A phenylalanine on one of the target's helices is the landmark of this site, with side chains from every helix of the binder gathered around its ring. The target is spermidine/spermine N1-acetyl transferase 2 (predicted, isoform CRA_b) from Boreoeutheria, and the binder is a 67-residue miniprotein. All structures and binding outcomes here come from a model's predictions, and none has been measured at the bench.

Target sequence: MASTRIREAKESDCGDIMRMIRELAEFEKLSHQVKISEEGSRPSPPPSAFFVIPPISVALRADGFGENPFFHCLVAEIIPAPGEPQGSLVVGYGLYYFIYSTWTGRNIYLEDIYVMPKYRGQGIGTKIIKKVAEVALRKGCSQFRLAVLNWNKKAVNLYKFLGAQDLTESEGWLSFRFEGEAMRELAGC

Starting binder: SSSSSSAGLTEAEIRRKEREALALFNQLKATGDQAAVDEVLNFIERQEDGNDYDEISALIRRLLAAQ

Predicted structure:
Amino acid sequence: MASTRIREAKESDCGDIMRMIRELAEFEKLSHQVKISEEGSRPSPPPSAFFVIPPISVALRADGFGENPFFHCLVAEIIPAPGEPQGSLVVGYGLYYFIYSTWTGRNIYLEDIYVMPKYRGQGIGTKIIKKVAEVALRKGCSQFRLAVLNWNKKAVNLYKFLGAQDLTESEGWLSFRFEGEAMRELAGC
Amino acid sequence: SSSSSSAGLTEAEIRRKEREALALFNQLKATGDQAAVDEVLNFIERQEDGNDYDEISALIRRLLAAQ
């Protein structure tokens, strides 16, 4: 019987991770927002004349596996049964980073979690979440935070049953973003 | 008001069913039966709609009765 393992990503996983990032974005109907690439990218053309995004290349390899990474990544892999000719298969990932709250100290933030459709319903997503929580505790984090699209009722329910609170509902926080021209203007650019 | 995702249930009715399912799940967790807890979580992960709290509650009640 094949087994599932959650492990830290290696640089050699970047191809699979980038593929899954794009698959997640397509599921969320946000594919045009993906600005990073495996090796670093030429600036993406704006999706409309409405935006001009500055041409700062964002590279998965450099930002995740360089000297001072901006994020950390776990992968879920299927380990083949003994004697199988194929090696392991990466079927999911969890991408996280550390943030800080002046109220609660270190927090871990889960940016992405994804399991390929064929492998869903087997507890792989929960294994990723539990591993992130384990990392958080080892690093002295007091909270494990994430955001989820409100139409994704399955994920919302899973998080609630795992014990998460909907802060928009319970505390009234809103999420804001400055980007593009608005951000440049604030910076005097 | 009714929601198309909930077979005509109001938002208040959906919230009540959600609270009931969560309360039952907390009872199940208190038994220490991790396999039963995982079964519920896997069921939730497989749901296409994500809002069938009556099915979730029914599953949890069955698992509690088997304790």

The landmark, target Phe161, is surrounded by binder Leu22 and Phe25 from helix 1, Ile44 from helix 2 and Ile56 from helix 3. Helix 1 also forms salt bridges with target Lys160 and Glu169, while helix 2 covers target Leu158 and Leu162 and reaches the loop carrying Gly121 and Gly123. Each mutant is made from, and compared with, the best design so far, called the incumbent.

The first swap is Y53E, in helix 3, where binder Tyr53 rests against target Asn157 and hydrogen bonds to it. The change is predicted to be neutral, so the starting design stays. Glutamate only grazes Asn157; elsewhere, binder Val40 meets target Phe161 and binder Glu18 stops packing against target Lys160. The tyrosine's contacts appear dispensable, or their loss is offset.

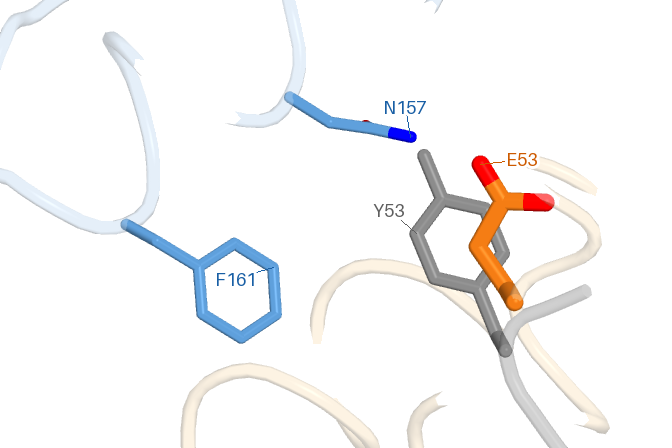
Y53E is shown beside target Asn157 and Phe161, with the old side chain gray, the new one orange and target residues blue. Throughout, dashed lines are the polar contacts of just the one model drawn; the description keeps to bonds found in a majority of the models.

A21V+F25Y alters helix 1, where Ala21 scarcely reaches target Phe161 and Phe25 lies against it. This mutant is predicted to bind worse and is dropped. Both new side chains contact Phe161, as does binder Val40, so more contact need not mean a better fit. Crowding or a poorly accommodated hydroxyl could be responsible, but the swaps cannot be judged separately.

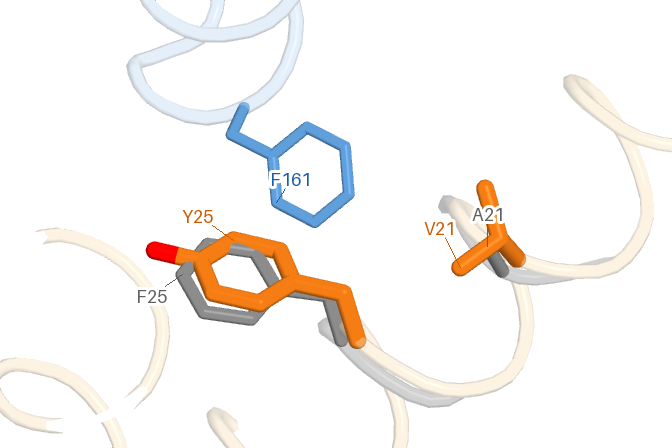
A21V+F25Y is shown with target Phe161.

Y53R puts a long, positive side chain in place of the tyrosine that leans on target Asn157. The result is computed to be unfavorable, and tyrosine stays. Arginine keeps a hydrogen bond to Asn157 but loses the packing. Since glutamate gives up that packing without penalty, charge is a likelier cause: this target helix is rich in lysines.

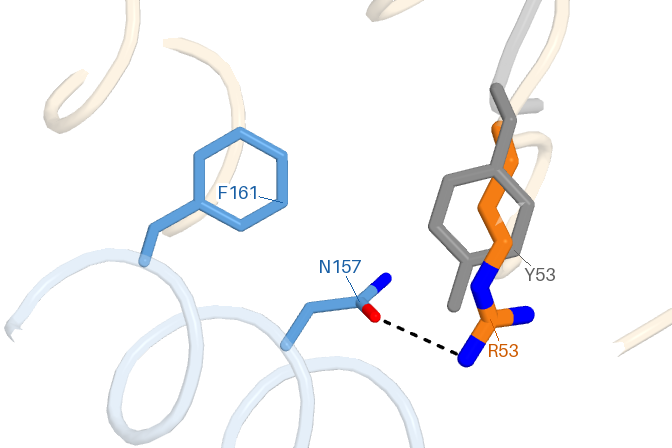
Y53R is shown with target Asn157 and Phe161.

Y53W exchanges the same tyrosine, with its hydrogen bond to target Asn157, for a larger aromatic. It is predicted to be deleterious and is set aside. Tryptophan touches both Asn157 and target Phe161 but makes no hydrogen bond to them. Its double ring may be too bulky to settle comfortably here.

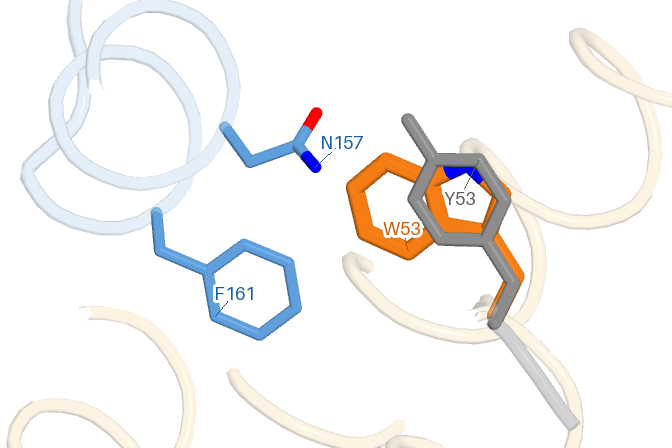
Y53W appears next to target Asn157 and Phe161.

F25M replaces the helix 1 ring that lies against target Phe161 with a flexible, unbranched chain. The mutant is predicted to bind better and becomes the incumbent. Methionine keeps the contact, and binder Lys29 gains a hydrogen bond to the backbone of Phe161. A pliable side chain plausibly lets the helix seat itself more snugly.

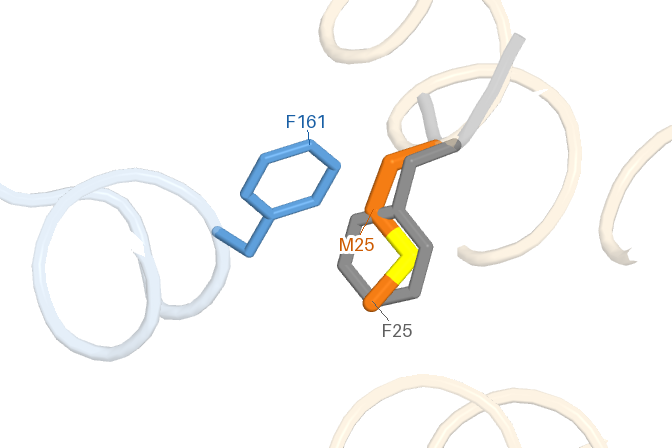
F25M is shown beside target Phe161.

M25A+Y53F shortens the methionine touching target Phe161 and removes the hydroxyl from the tyrosine bonded to target Asn157. Together the swaps are computed to be unfavorable, and neither is kept. Ala25 still touches Phe161, and Phe53 meets Asn157 without a hydrogen bond. Binder Val40 gains contact with Phe161 as Ala21 loses it, and binder Asp38 loses a salt bridge to target Lys130. Alanine may leave space underfilled, though this pair cannot establish that.

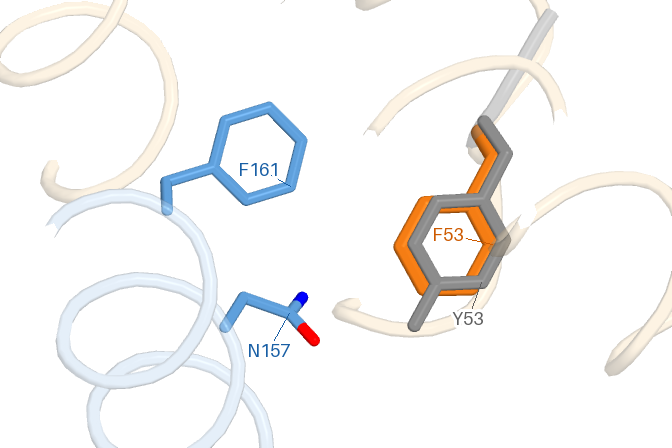
The Y53F swap is shown with target Asn157 and Phe161.

M25L offers target Phe161 a branched side chain of similar size to the methionine now against it. This mutant is predicted to bind far worse, so Met25 remains. No reliable bound arrangement emerges, leaving no contacts to interpret. Perhaps branching fits poorly here; hydrophobicity alone does not seem sufficient.

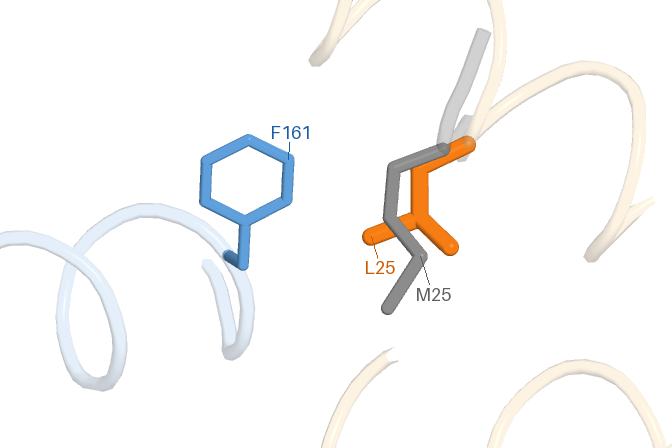
M25L appears with target Phe161.

L22F+R46K changes helix 1's Leu22, which contacts target Lys160 and Phe161, and helix 2's Arg46, which lies against target Gly121 and hydrogen bonds to its backbone. The pair is predicted to be strongly deleterious and is discarded. Phe22 keeps the same partners, Lys46 touches Gly121 without the bond, and binder Glu18 no longer packs against Lys160. The larger ring may displace Glu18, or the lost bond may matter, or both.

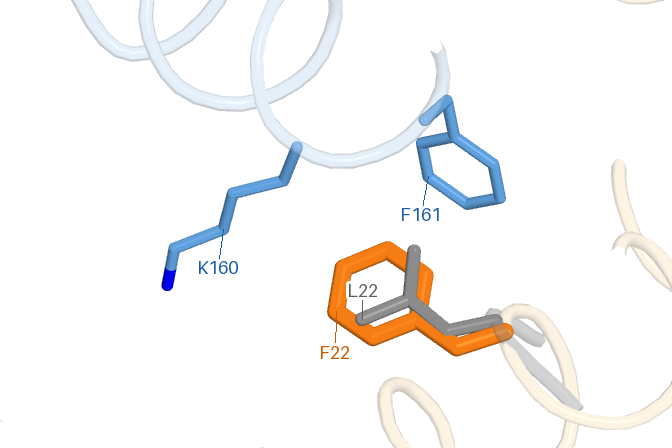
The L22F swap is shown with target Lys160 and Phe161.

R15E reverses the charge of the helix 1 arginine that pairs with target Glu169. Predicted binding is essentially unchanged, and the incumbent stands. Glu15 now sits near a like charge, and binder Asn42 and Arg46 lose their hydrogen bonds to the target's loop backbone. The contacts do not explain this tolerance, although water may screen the charges.

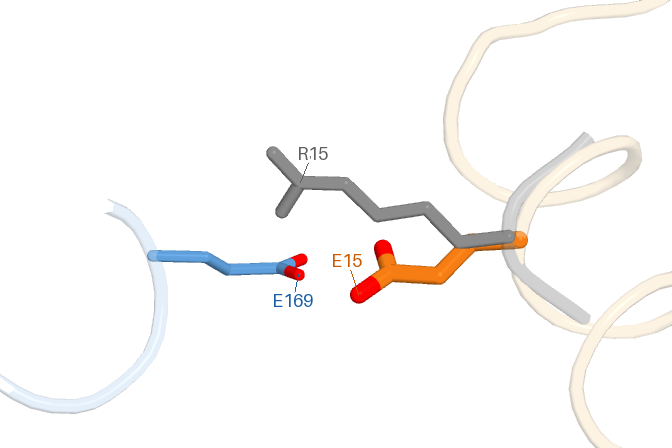
R15E is shown beside target Glu169.

In E18I+N51S, the first swap removes the helix 1 glutamate that lies along target Lys160 and pairs with its charge; the second changes a loop asparagine that only skims target Lys153 and Asn157. The mutant is predicted to bind worse and is not retained. Ser51 gains a hydrogen bond to Asn157, but Ile18 hardly reaches Lys160. At target Gly121, binder Glu45 loses its packing and Arg46 its hydrogen bond. The missing salt bridge is a plausible cause, though not an isolated one.

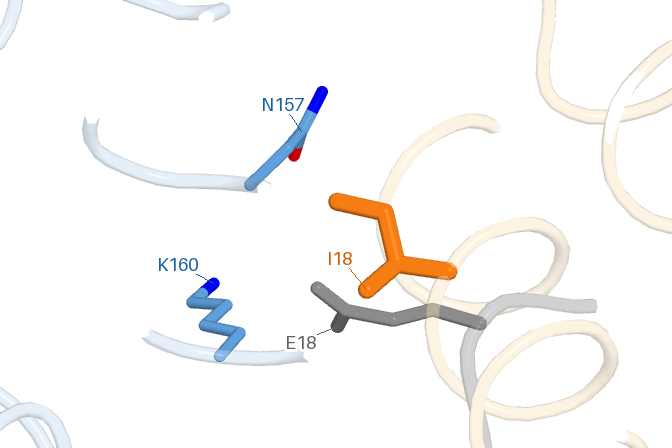
The E18I swap appears with target Asn157 and Lys160.

Y53F+I56L makes two conservative changes in helix 3, where Tyr53 bonds to target Asn157 and Ile56 touches target Phe161. The combination is computed to be favorable and becomes the incumbent. Phe53 lies against both Asn157 and Phe161, while Leu56 stays on Phe161. Binder Glu45 gains a hydrogen bond to target Thr126, giving up its packing against target Gly121 and its backbone bond to Lys154. The new side chains may jointly fit the target's ring better, but neither can be credited alone.

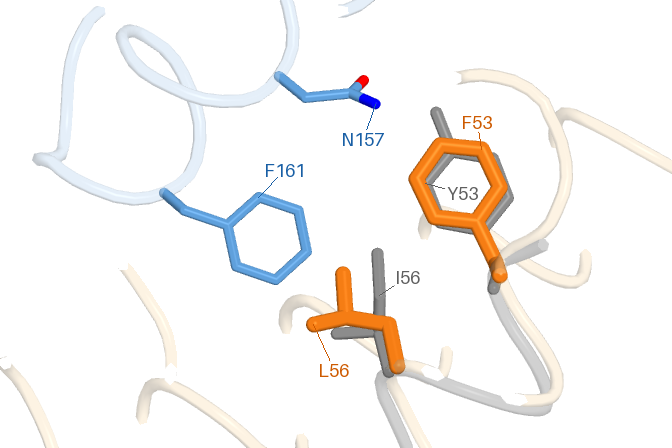
Y53F+I56L is shown with target Asn157 and Phe161.

E45K reverses a charge in helix 2, where Glu45 now bonds to target Thr126 and rests on Leu158. The swap is predicted to be deleterious, so glutamate stays. Lysine preserves both contacts, but binder Asp38 loses its salt bridge to target Lys130, and binder Arg46 lets go of target Gly121. Added positive charge near a lysine-rich surface may shift the whole helix.

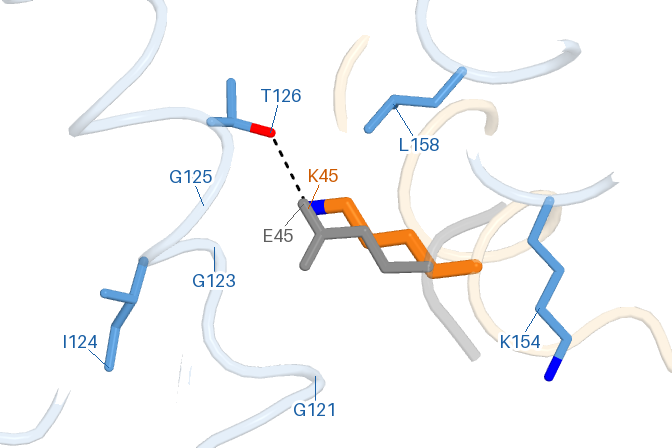
E45K is shown among target residues including Gly121, Thr126, Lys154 and Leu158.

G50P falls in the loop between helices 2 and 3, where Gly50 makes a backbone hydrogen bond to target Asn157. It is predicted to be beneficial and is carried forward. Proline retains the bond and adds packing against target Lys153 and Lys154. Binder Glu45 leaves target Thr126 and recovers its contacts with Gly121 and Lys154. Proline probably helps by stiffening the loop and offering a nonpolar surface to the lysines' hydrocarbon stems.

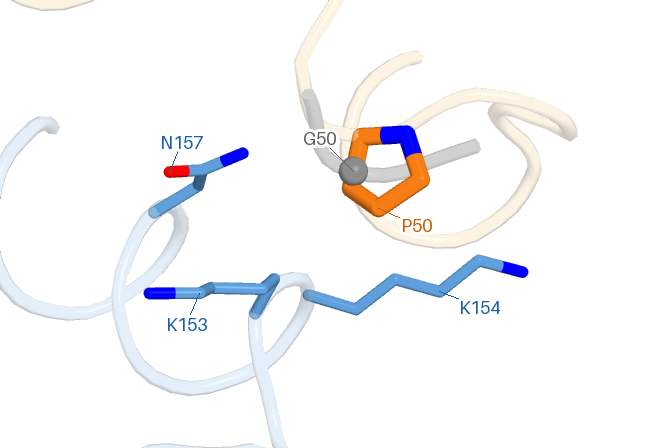
G50P appears with target Lys153, Lys154 and Asn157.

N26E adds a negative charge at a helix 1 position with no lasting target contact. This swap is predicted to be neutral and is not adopted. Glutamate finds no steady partner either, suggesting that an acid gains little unless it is placed near one.

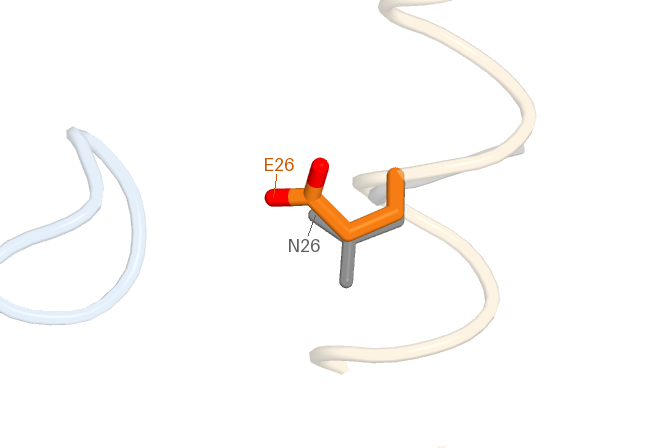
N26E is shown with no target residue close enough to draw.

L22F+L56I enlarges the leucine against target Lys160 and Phe161 and returns Leu56, also against Phe161, to isoleucine. The mutant is predicted to bind worse, and both leucines stay. The new residues keep the same partners, but binder Glu18 loses its packing against Lys160 and binder Glu45 its backbone bond to target Lys154. Both mutants containing Phe22 disturb Glu18, which hints at crowding, although neither tests that swap alone.

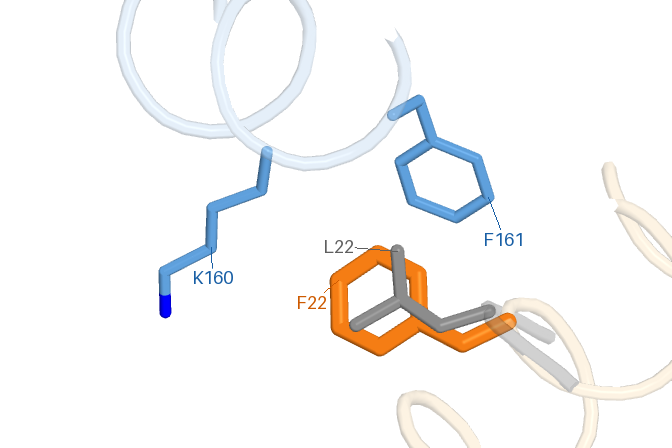
The L22F swap appears beside target Lys160 and Phe161.

Q34E acidifies a helix 2 glutamine that just brushes target Lys130. Computed binding stays about the same, leaving the incumbent in place. Glu34 makes no persistent target contact, so it is probably too distant or too mobile to form a salt bridge.

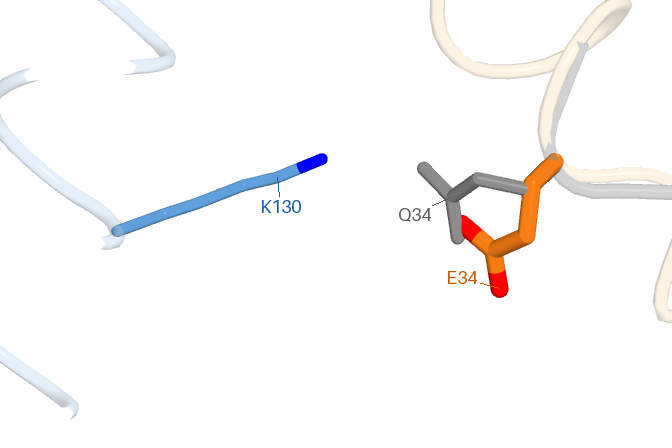
Q34E is shown with target Lys130.

E18D trims one methylene from the glutamate that both packs against target Lys160 and pairs with its charge. The change is computed to be highly unfavorable and is rejected. Aspartate keeps the salt bridge but loses the packing, and binder Arg15 loses its bridge to target Glu169. Because R15E is tolerated, the shorter reach along Lys160 seems the more likely problem.

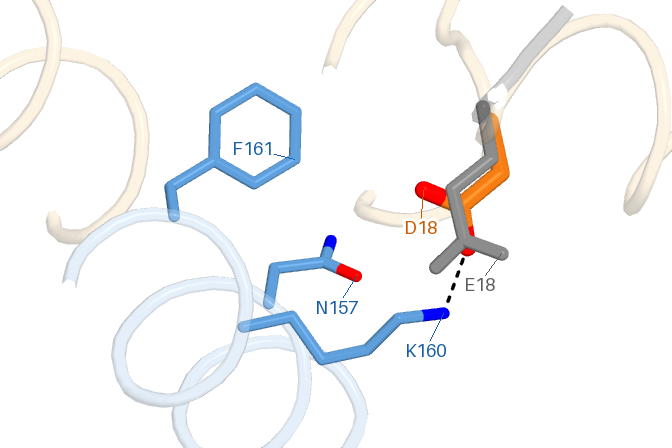
E18D is shown with target Asn157, Lys160 and Phe161.

The best design overall is F25M+G50P+Y53F+I56L. It is predicted to bind far better than the starting design, and its interface is modelled with confidence.

Final binder: SSSSSSAGLTEAEIRRKEREALALMNQLKATGDQAAVDEVLNFIERQEDPNDFDELSALIRRLLAAQ

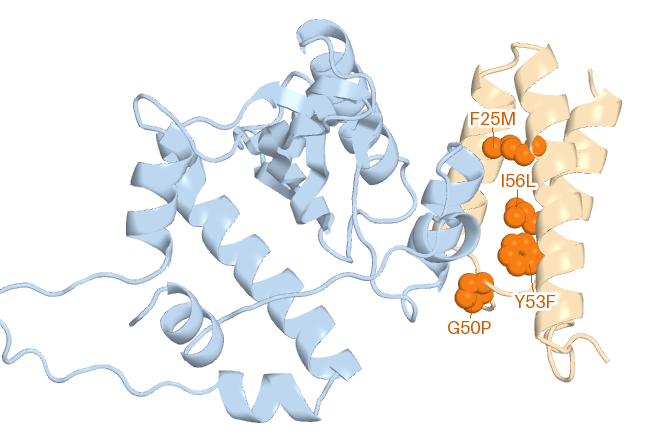
The whole final complex is shown with the target pale blue, the binder pale orange and the side chains changed by F25M+G50P+Y53F+I56L as orange spheres.

The predictions favor a closely fitted nonpolar cup around target Phe161, built from binder Ala21, Leu22, Met25, Leu41, Ile44, Phe53 and Leu56, with Leu41 and Ile44 also covering target Leu158. Flexible methionine does best at binder position 25, and phenylalanine at 53 is favored together with leucine at 56. At the rim, the predictions prefer a glutamate at 18, long enough to lie along target Lys160, glutamate over lysine at 45, and a proline at 50 against target Lys153 and Lys154. Binder Lys29, Asp38 and Asn42 add polar links whose individual worth is untested, while positions 15, 26 and 34 accept glutamate without gain.

The things to avoid, by these predictions, are leucine at 25, a shortened acid at 18, tryptophan at 53 and positive charge at 45 or 53. Extra bulk at 21 or 22 is also suspect, though that evidence comes only from paired swaps.